A nanobody against the exodeoxyribonuclease 7 small subunit

The binder covers a pair of helical stretches and their connecting loop on the small subunit of exodeoxyribonuclease 7 from Desulfovibrionaceae, a surface that mixes charged, polar and hydrophobic side chains. All structures and binding outcomes here are computed predictions, with nothing measured.

Target sequence: MSAKKPTFEKNIDRLRAIVEQLESGELPLDLGVSLYKEGQTLAASCRTQLEEARLVVSQATPEGLKPFDHAAGEEN

Starting nanobody: QVQLVESGGGLVQAGGSLRLSCAASGFTIIDNVMYWYRQAPGKEREWVAAILVIIGQTEYADSVKGRFTISRDNAKNTVYLQMNSLKPEDTAVYYCYVYLGRKYWGQGTQVTVSA

Numbering is sequential along each chain and follows no antibody scheme. Each trial mutates the nanobody and is compared with the reference, the best design up to that point.

Problem: How would you characterise the impact of p.Tyr99Thr on the bound state?

Solution: The bound state is predicted to be greatly destabilised. In CDR3, Tyr99 rests against the target's Glu20 and Ser24. Threonine keeps a hydroxyl but probably cannot span that surface, and no reliable complex emerges.

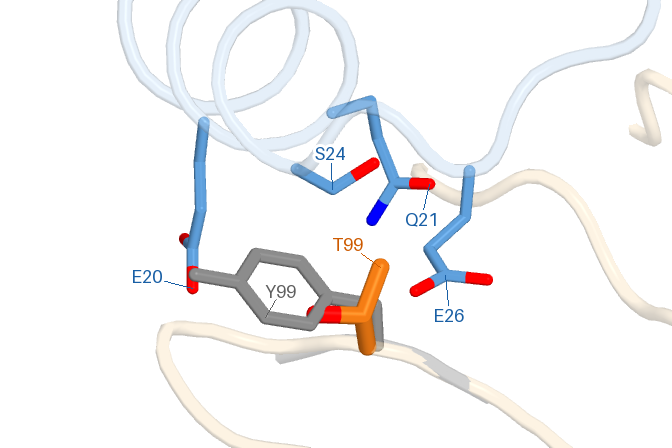
Position 99 in p.Tyr99Thr near target Glu20, Gln21, Ser24 and Glu26, with the old side chain gray, the new one orange and target residues blue. In every panel, a dashed line is a polar contact in that particular model; the description keeps to bonds found in a majority of the models.

Problem: What's the binding verdict on p.Tyr99Val?

Solution: Unfavorable, with much weaker binding predicted. The placement is again uncertain. Since small polar and small hydrophobic replacements both lose, the ring's reach toward target Glu20 and Ser24 seems to matter.

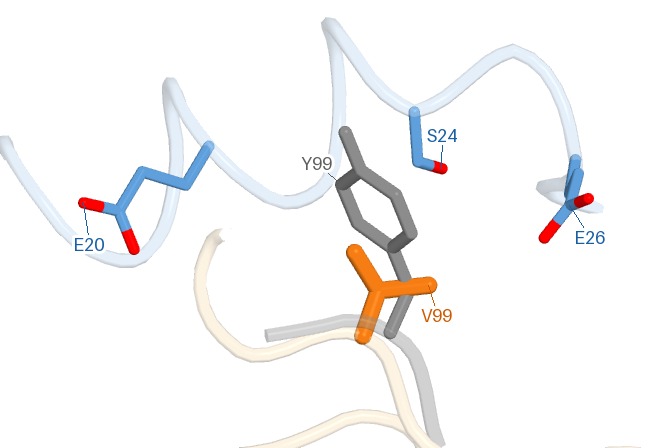
The p.Tyr99Val mutation beside target Glu20, Ser24 and Glu26.

Problem: Predict the outcome of p.Leu52Ile/p.Ile55Thr on complex formation.

Solution: Complex formation is predicted to be favoured, and this variant becomes the reference. In CDR2, Leu52 packs against target Leu35, whereas Ile52 engages both Leu31 and Leu35. Ile55 grazes target Ser34, and Thr55 makes no lasting contact. The binder loses Ile54's packing on Arg14 and Gln57's hydrogen bond to the Asp30 backbone. Fuller hydrophobic packing may compensate, though this trial cannot separate the mutations.

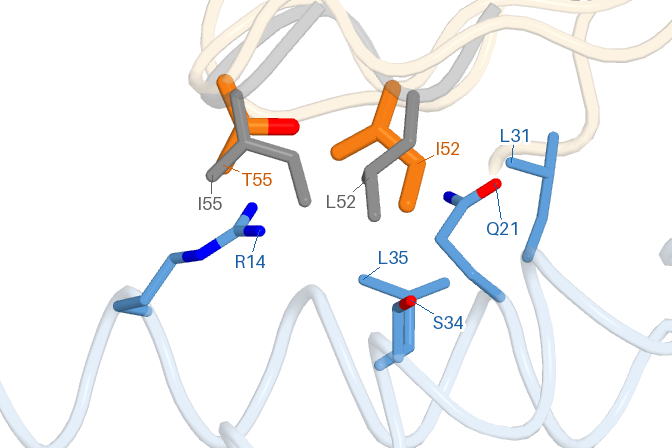
The p.Leu52Ile/p.Ile55Thr pair with target Arg14, Gln21, Leu31, Ser34 and Leu35.

Problem: Only variants that improve binding are worth the budget. Does p.Ile52Leu/p.Leu100Ile qualify?

Solution: It doesn't; predicted binding goes down. Leu52 keeps target Leu35 but loses Leu31, while CDR3 position 100 only brushes target Glu20 either way. The binder's Val33 trades packing on Gln21 for a backbone hydrogen bond, and Ile54 regains Arg14. The lost packing is a plausible cause.

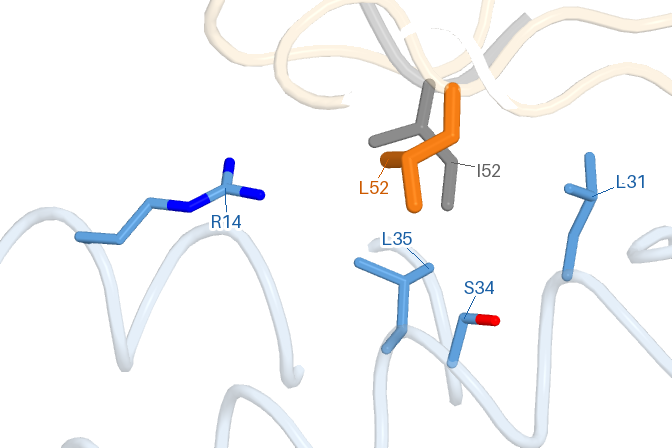
The p.Ile52Leu mutation near target Arg14, Leu31, Ser34 and Leu35.

Problem: Is binding worse or better with p.Ile52Val?

Solution: Worse, by prediction. Valine still touches target Leu31 and Leu35, so the contacts alone do not explain it. Being a carbon smaller, it may fill the space less snugly.

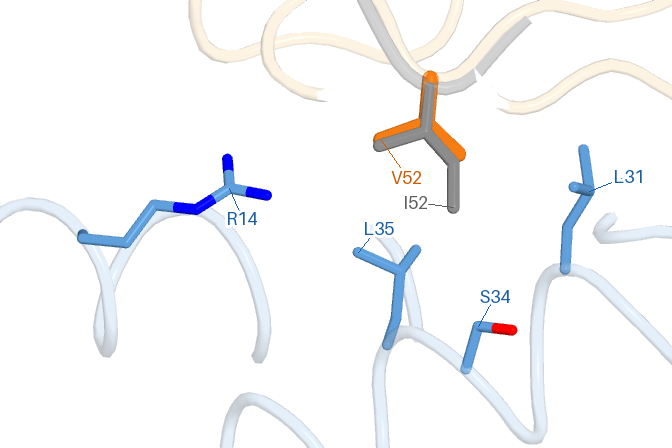
The p.Ile52Val mutation facing target Leu31, Ser34 and Leu35.

Problem: What does p.Ala50Asp do to the bound state?

Solution: It is expected to be severely destabilised. Ala50 in CDR2 sits against Pro28 of the target's loop, and the aspartate variant has no dependable pose. Pressing a larger, charged group against a nonpolar ring is probably costly.

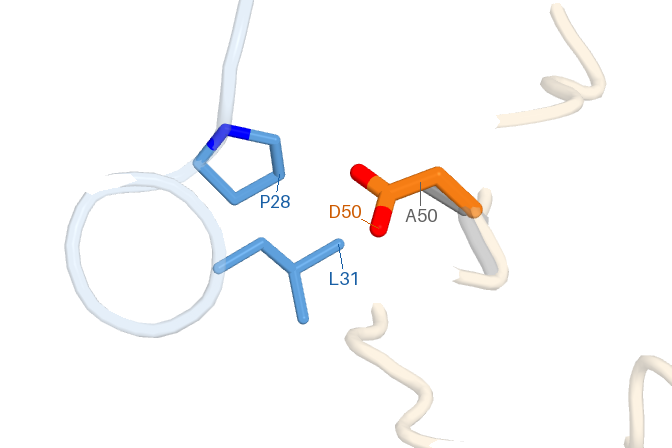
The p.Ala50Asp variant laid onto the earlier pose, near target Pro28 and Leu31.

Problem: What's the binding verdict on p.Ile51Leu/p.Gln57Lys?

Solution: Unfavorable, with weaker binding predicted. Both residues lie in CDR2, and position 51 only skims target Leu31 before and after. Gln57 packs on Leu31 and hydrogen-bonds to target Ser34; lysine touches both but lacks that bond, which may explain the decline.

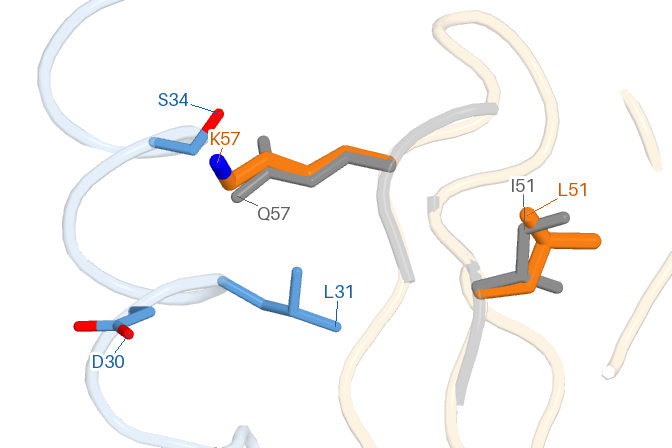
The p.Ile51Leu/p.Gln57Lys pair near target Asp30, Leu31 and Ser34.

Problem: Predict the outcome of p.Ile52Met on complex formation.

Solution: Complex formation is predicted to be strongly disfavoured. Methionine keeps target Leu31 and Leu35 and adds Ser34, while the binder's Ile54 and Gln57 recover their contacts with Arg14 and the Asp30 backbone. These gains leave the loss unexplained, though a flexible, unbranched chain may fit less well than isoleucine.

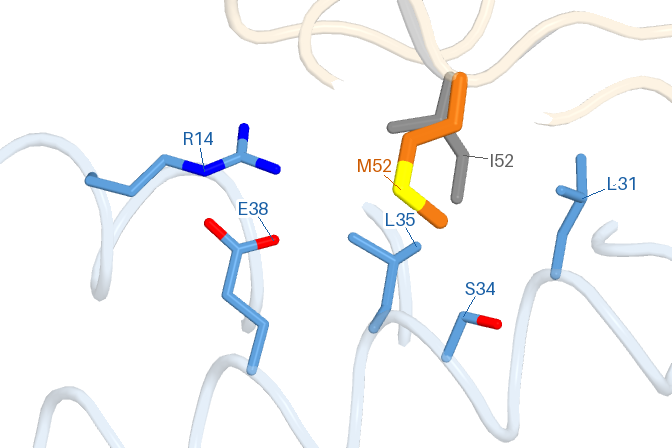
The p.Ile52Met mutation among target Arg14, Leu31, Ser34, Leu35 and Glu38.

Problem: Does p.Ile30Gln/p.Ile52Tyr qualify as an improvement?

Solution: It doesn't; modelled binding falls. In CDR1, Ile30 brushes target Arg14, and glutamine finds no steady partner. Tyr52 hydrogen-bonds to target Arg14 and Glu38 and packs on Leu35 and Glu38, but gives up Leu31. The binder's Val33, Ile54 and Gln57 also gain contacts. These may be a poor exchange for Leu31, although either mutation could be responsible.

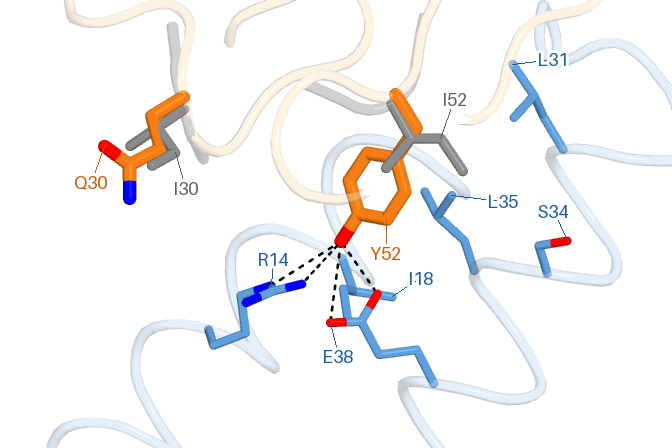
The p.Ile30Gln/p.Ile52Tyr pair with target Arg14, Leu31, Leu35 and Glu38.

Problem: Is binding worse or better with p.Tyr35Ser/p.Ala50Phe?

Solution: Far worse in the prediction, with no trustworthy pose. The binder's Tyr35 in CDR1 lightly touches target Ser24, Glu26, Leu27 and Pro28, and Ala50 packs on Pro28. Serine may leave a gap, phenylalanine may crowd the proline, or both.

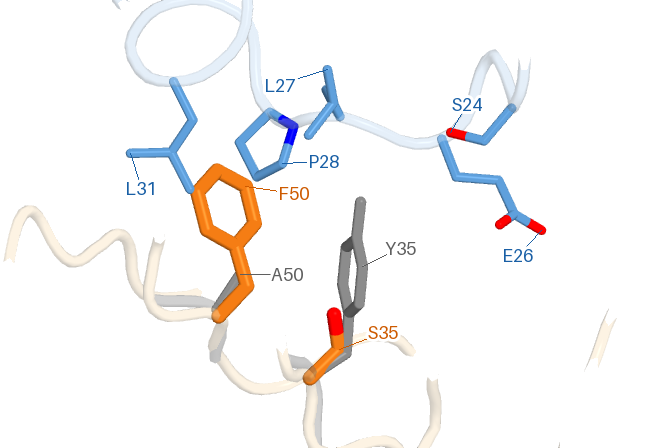
The p.Tyr35Ser/p.Ala50Phe variant laid onto the earlier pose, beside target Ser24, Glu26, Leu27 and Pro28.

Problem: How would you characterise the impact of p.Ile51Leu/p.Ile52Leu on the bound state?

Solution: The bound state is predicted to be destabilised. Position 51 stays marginal, while Leu52 again holds target Leu35 without Leu31. The binder's Ile54 regains Arg14, apparently too little to compensate.

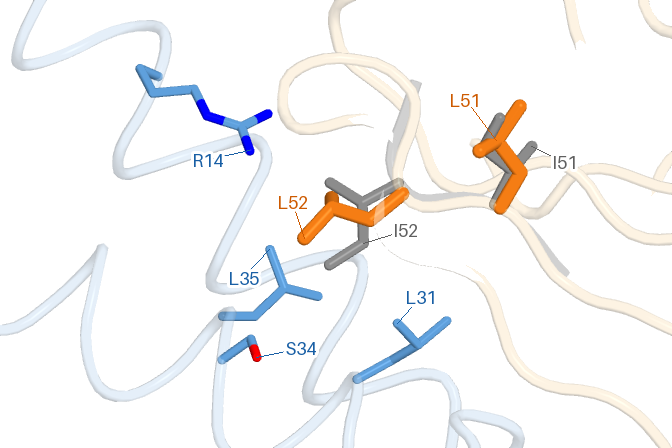
The p.Ile51Leu/p.Ile52Leu pair near target Arg14, Leu31, Ser34 and Leu35.

Problem: What's the binding verdict on p.Gln57Tyr?

Solution: Unfavorable, with much weaker binding expected. Glutamine packs on target Leu31 and bonds to Ser34, whereas the tyrosine variant cannot be placed with confidence. A rigid ring probably cannot reproduce the amide's geometry.

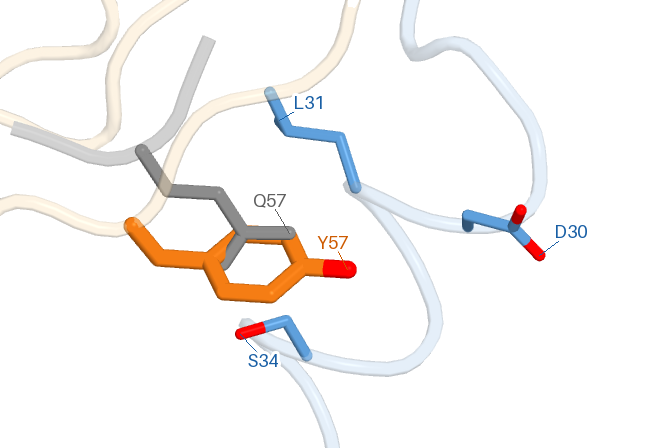
The p.Gln57Tyr mutation beside target Asp30, Leu31 and Ser34.

Problem: Predict the outcome of p.Asp31Thr on complex formation.

Solution: Complex formation is predicted to be heavily disfavoured. The binder's Asp31 in CDR1 makes a backbone hydrogen bond with target Arg14; threonine merely grazes Arg14 and Ala17. Removing a negative charge near the arginine, or adding a branch, may shift the backbone out of position.

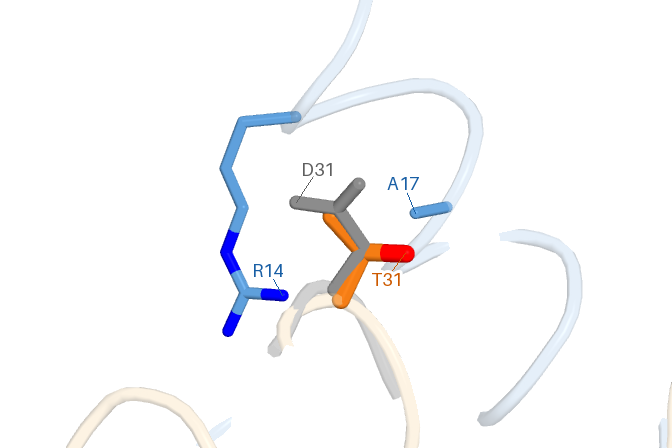
The p.Asp31Thr mutation near target Arg14 and Ala17.

Problem: On a budget reserved for improvements, does p.Val33Ile/p.Gln57Thr qualify?

Solution: It doesn't; predicted binding drops steeply, and the pose is unresolved. Val33 in CDR1 packs on target Gln21 and Leu27, where isoleucine could be too large. Threonine may be too short to replace Gln57 at target Leu31 and Ser34. Neither effect is isolated.

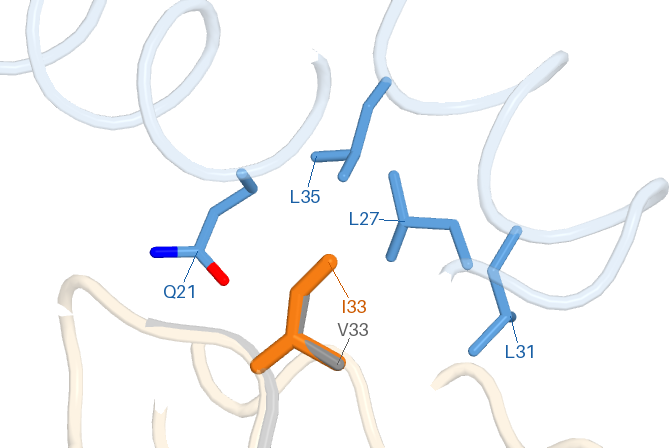
The p.Val33Ile mutation laid onto the earlier pose, near target Gln21, Leu27, Leu31 and Leu35.

Problem: Is binding worse or better with p.Tyr97His?

Solution: Better, by prediction, so it joins the reference. Like tyrosine, His97 in CDR3 packs on and hydrogen-bonds to target Glu26. The binder's Tyr35 now packs on that glutamate and framework Tyr37 bonds to it, while Lys103 loses its salt bridge there. The smaller ring may let these neighbours close in.

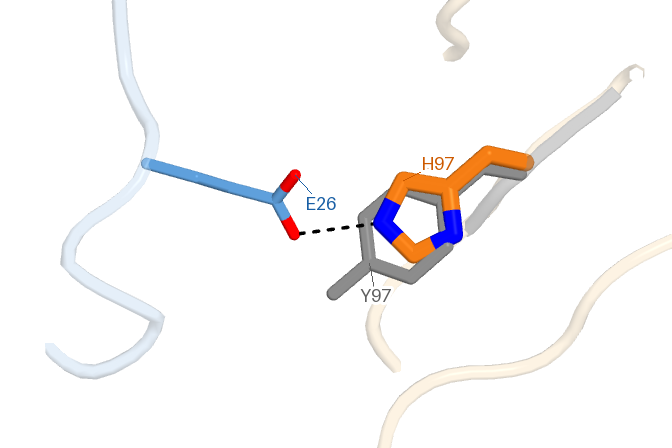
The p.Tyr97His mutation beside target Glu26.

Problem: What does p.Ile52Leu/p.Gly101Lys do to the bound state?

Solution: The modelled bound state is destabilised. Leu52 loses target Leu31. In CDR3, Gly101 makes a backbone hydrogen bond to target Glu20, but lysine only packs there, forming no salt bridge despite its opposite charge. Either change could contribute.

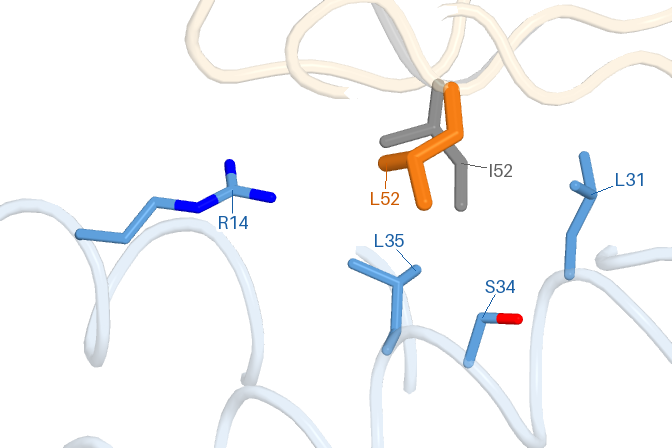
The p.Ile52Leu mutation with target Arg14, Leu31, Ser34 and Leu35.

Problem: What's the binding verdict on p.Ile52Leu alone?

Solution: Unfavorable, with weaker binding predicted. Position 52 loses target Leu31, and the binder's Val33 stops packing on Gln21. This isolates the preference for isoleucine, whose branch close to the backbone probably suits the site, and supports its part in the earlier gain.

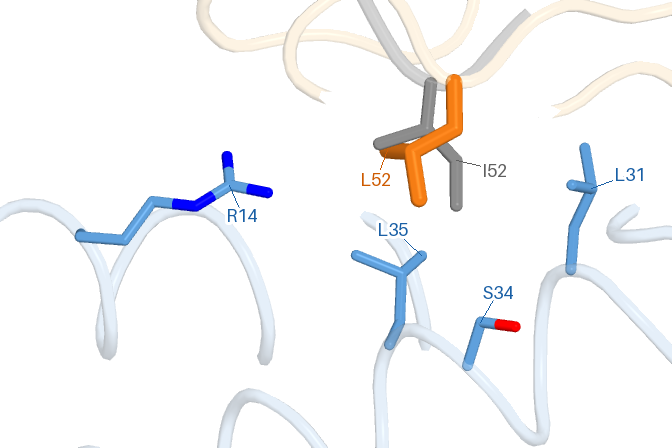
The single p.Ile52Leu mutation near target Arg14, Leu31, Ser34 and Leu35.

Problem: Predict the outcome of p.Asn32Leu on complex formation.

Solution: Complex formation is predicted to be favoured, and the mutation is kept. In CDR1, Asn32 hydrogen-bonds to target Gln21, whereas leucine packs against it. The binder's Asp31 gains a salt bridge with Arg14 and packing on Ala17, and its Glu59 bonds to the Asp30 backbone. Leucine may seat CDR1 more closely against the helix.

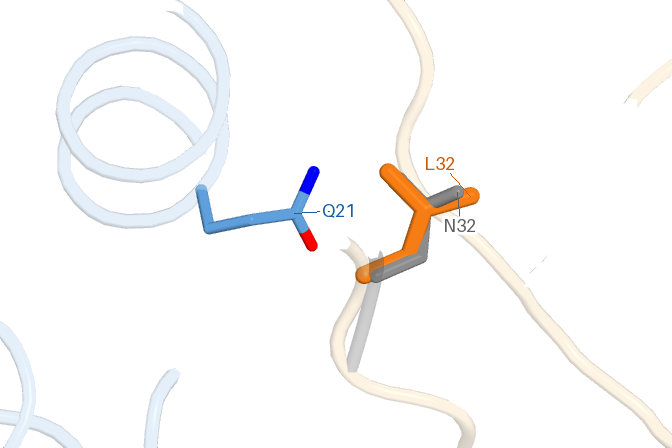
The p.Asn32Leu mutation beside target Gln21.

The best design overall carries p.Asn32Leu/p.Leu52Ile/p.Ile55Thr/p.Tyr97His. It is predicted to bind far better than the starting nanobody, with a confidently modelled interface.

Final nanobody: QVQLVESGGGLVQAGGSLRLSCAASGFTIIDLVMYWYRQAPGKEREWVAAIIVITGQTEYADSVKGRFTISRDNAKNTVYLQMNSLKPEDTAVYYCHVYLGRKYWGQGTQVTVSA

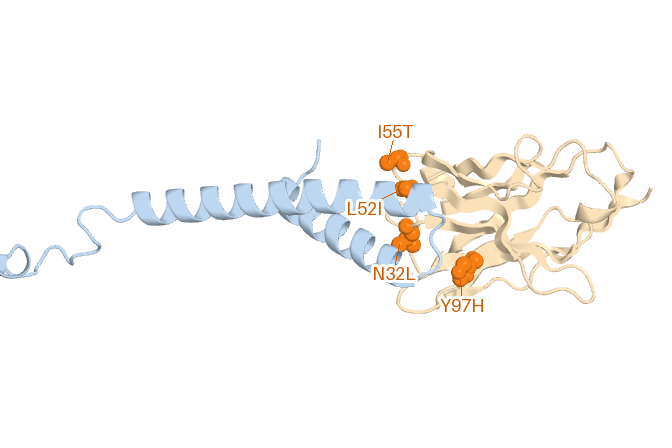
The whole final complex, with the target pale blue, the binder pale orange and side chains that differ from the start as orange spheres.

Along the target's Arg14 to Ser24 helix, the predictions favor a binder with aspartate at 31 for Arg14, leucine at 32 for Gln21, and tyrosine's broad ring at 99 for Glu20 and Ser24. Val33 and Gly101 add backbone hydrogen bonds and are worth retaining, though neither is varied alone.

At the target's loop, they favor histidine at 97, flanked by Tyr35 and Tyr37 around Glu26, and a small nonpolar alanine at 50 against Pro28, which the binder's Trp47 and Glu59 also contact. On the next helix, they favor isoleucine at 52 across Leu31 and Leu35, and glutamine at 57 to bond with Ser34.

The changes to avoid are small side chains at 99, threonine at 31, an acid or probably bulk at 50, a ring at 57, and even close relatives of isoleucine at 52. On this surface, fit appears to matter more than the number of contacts.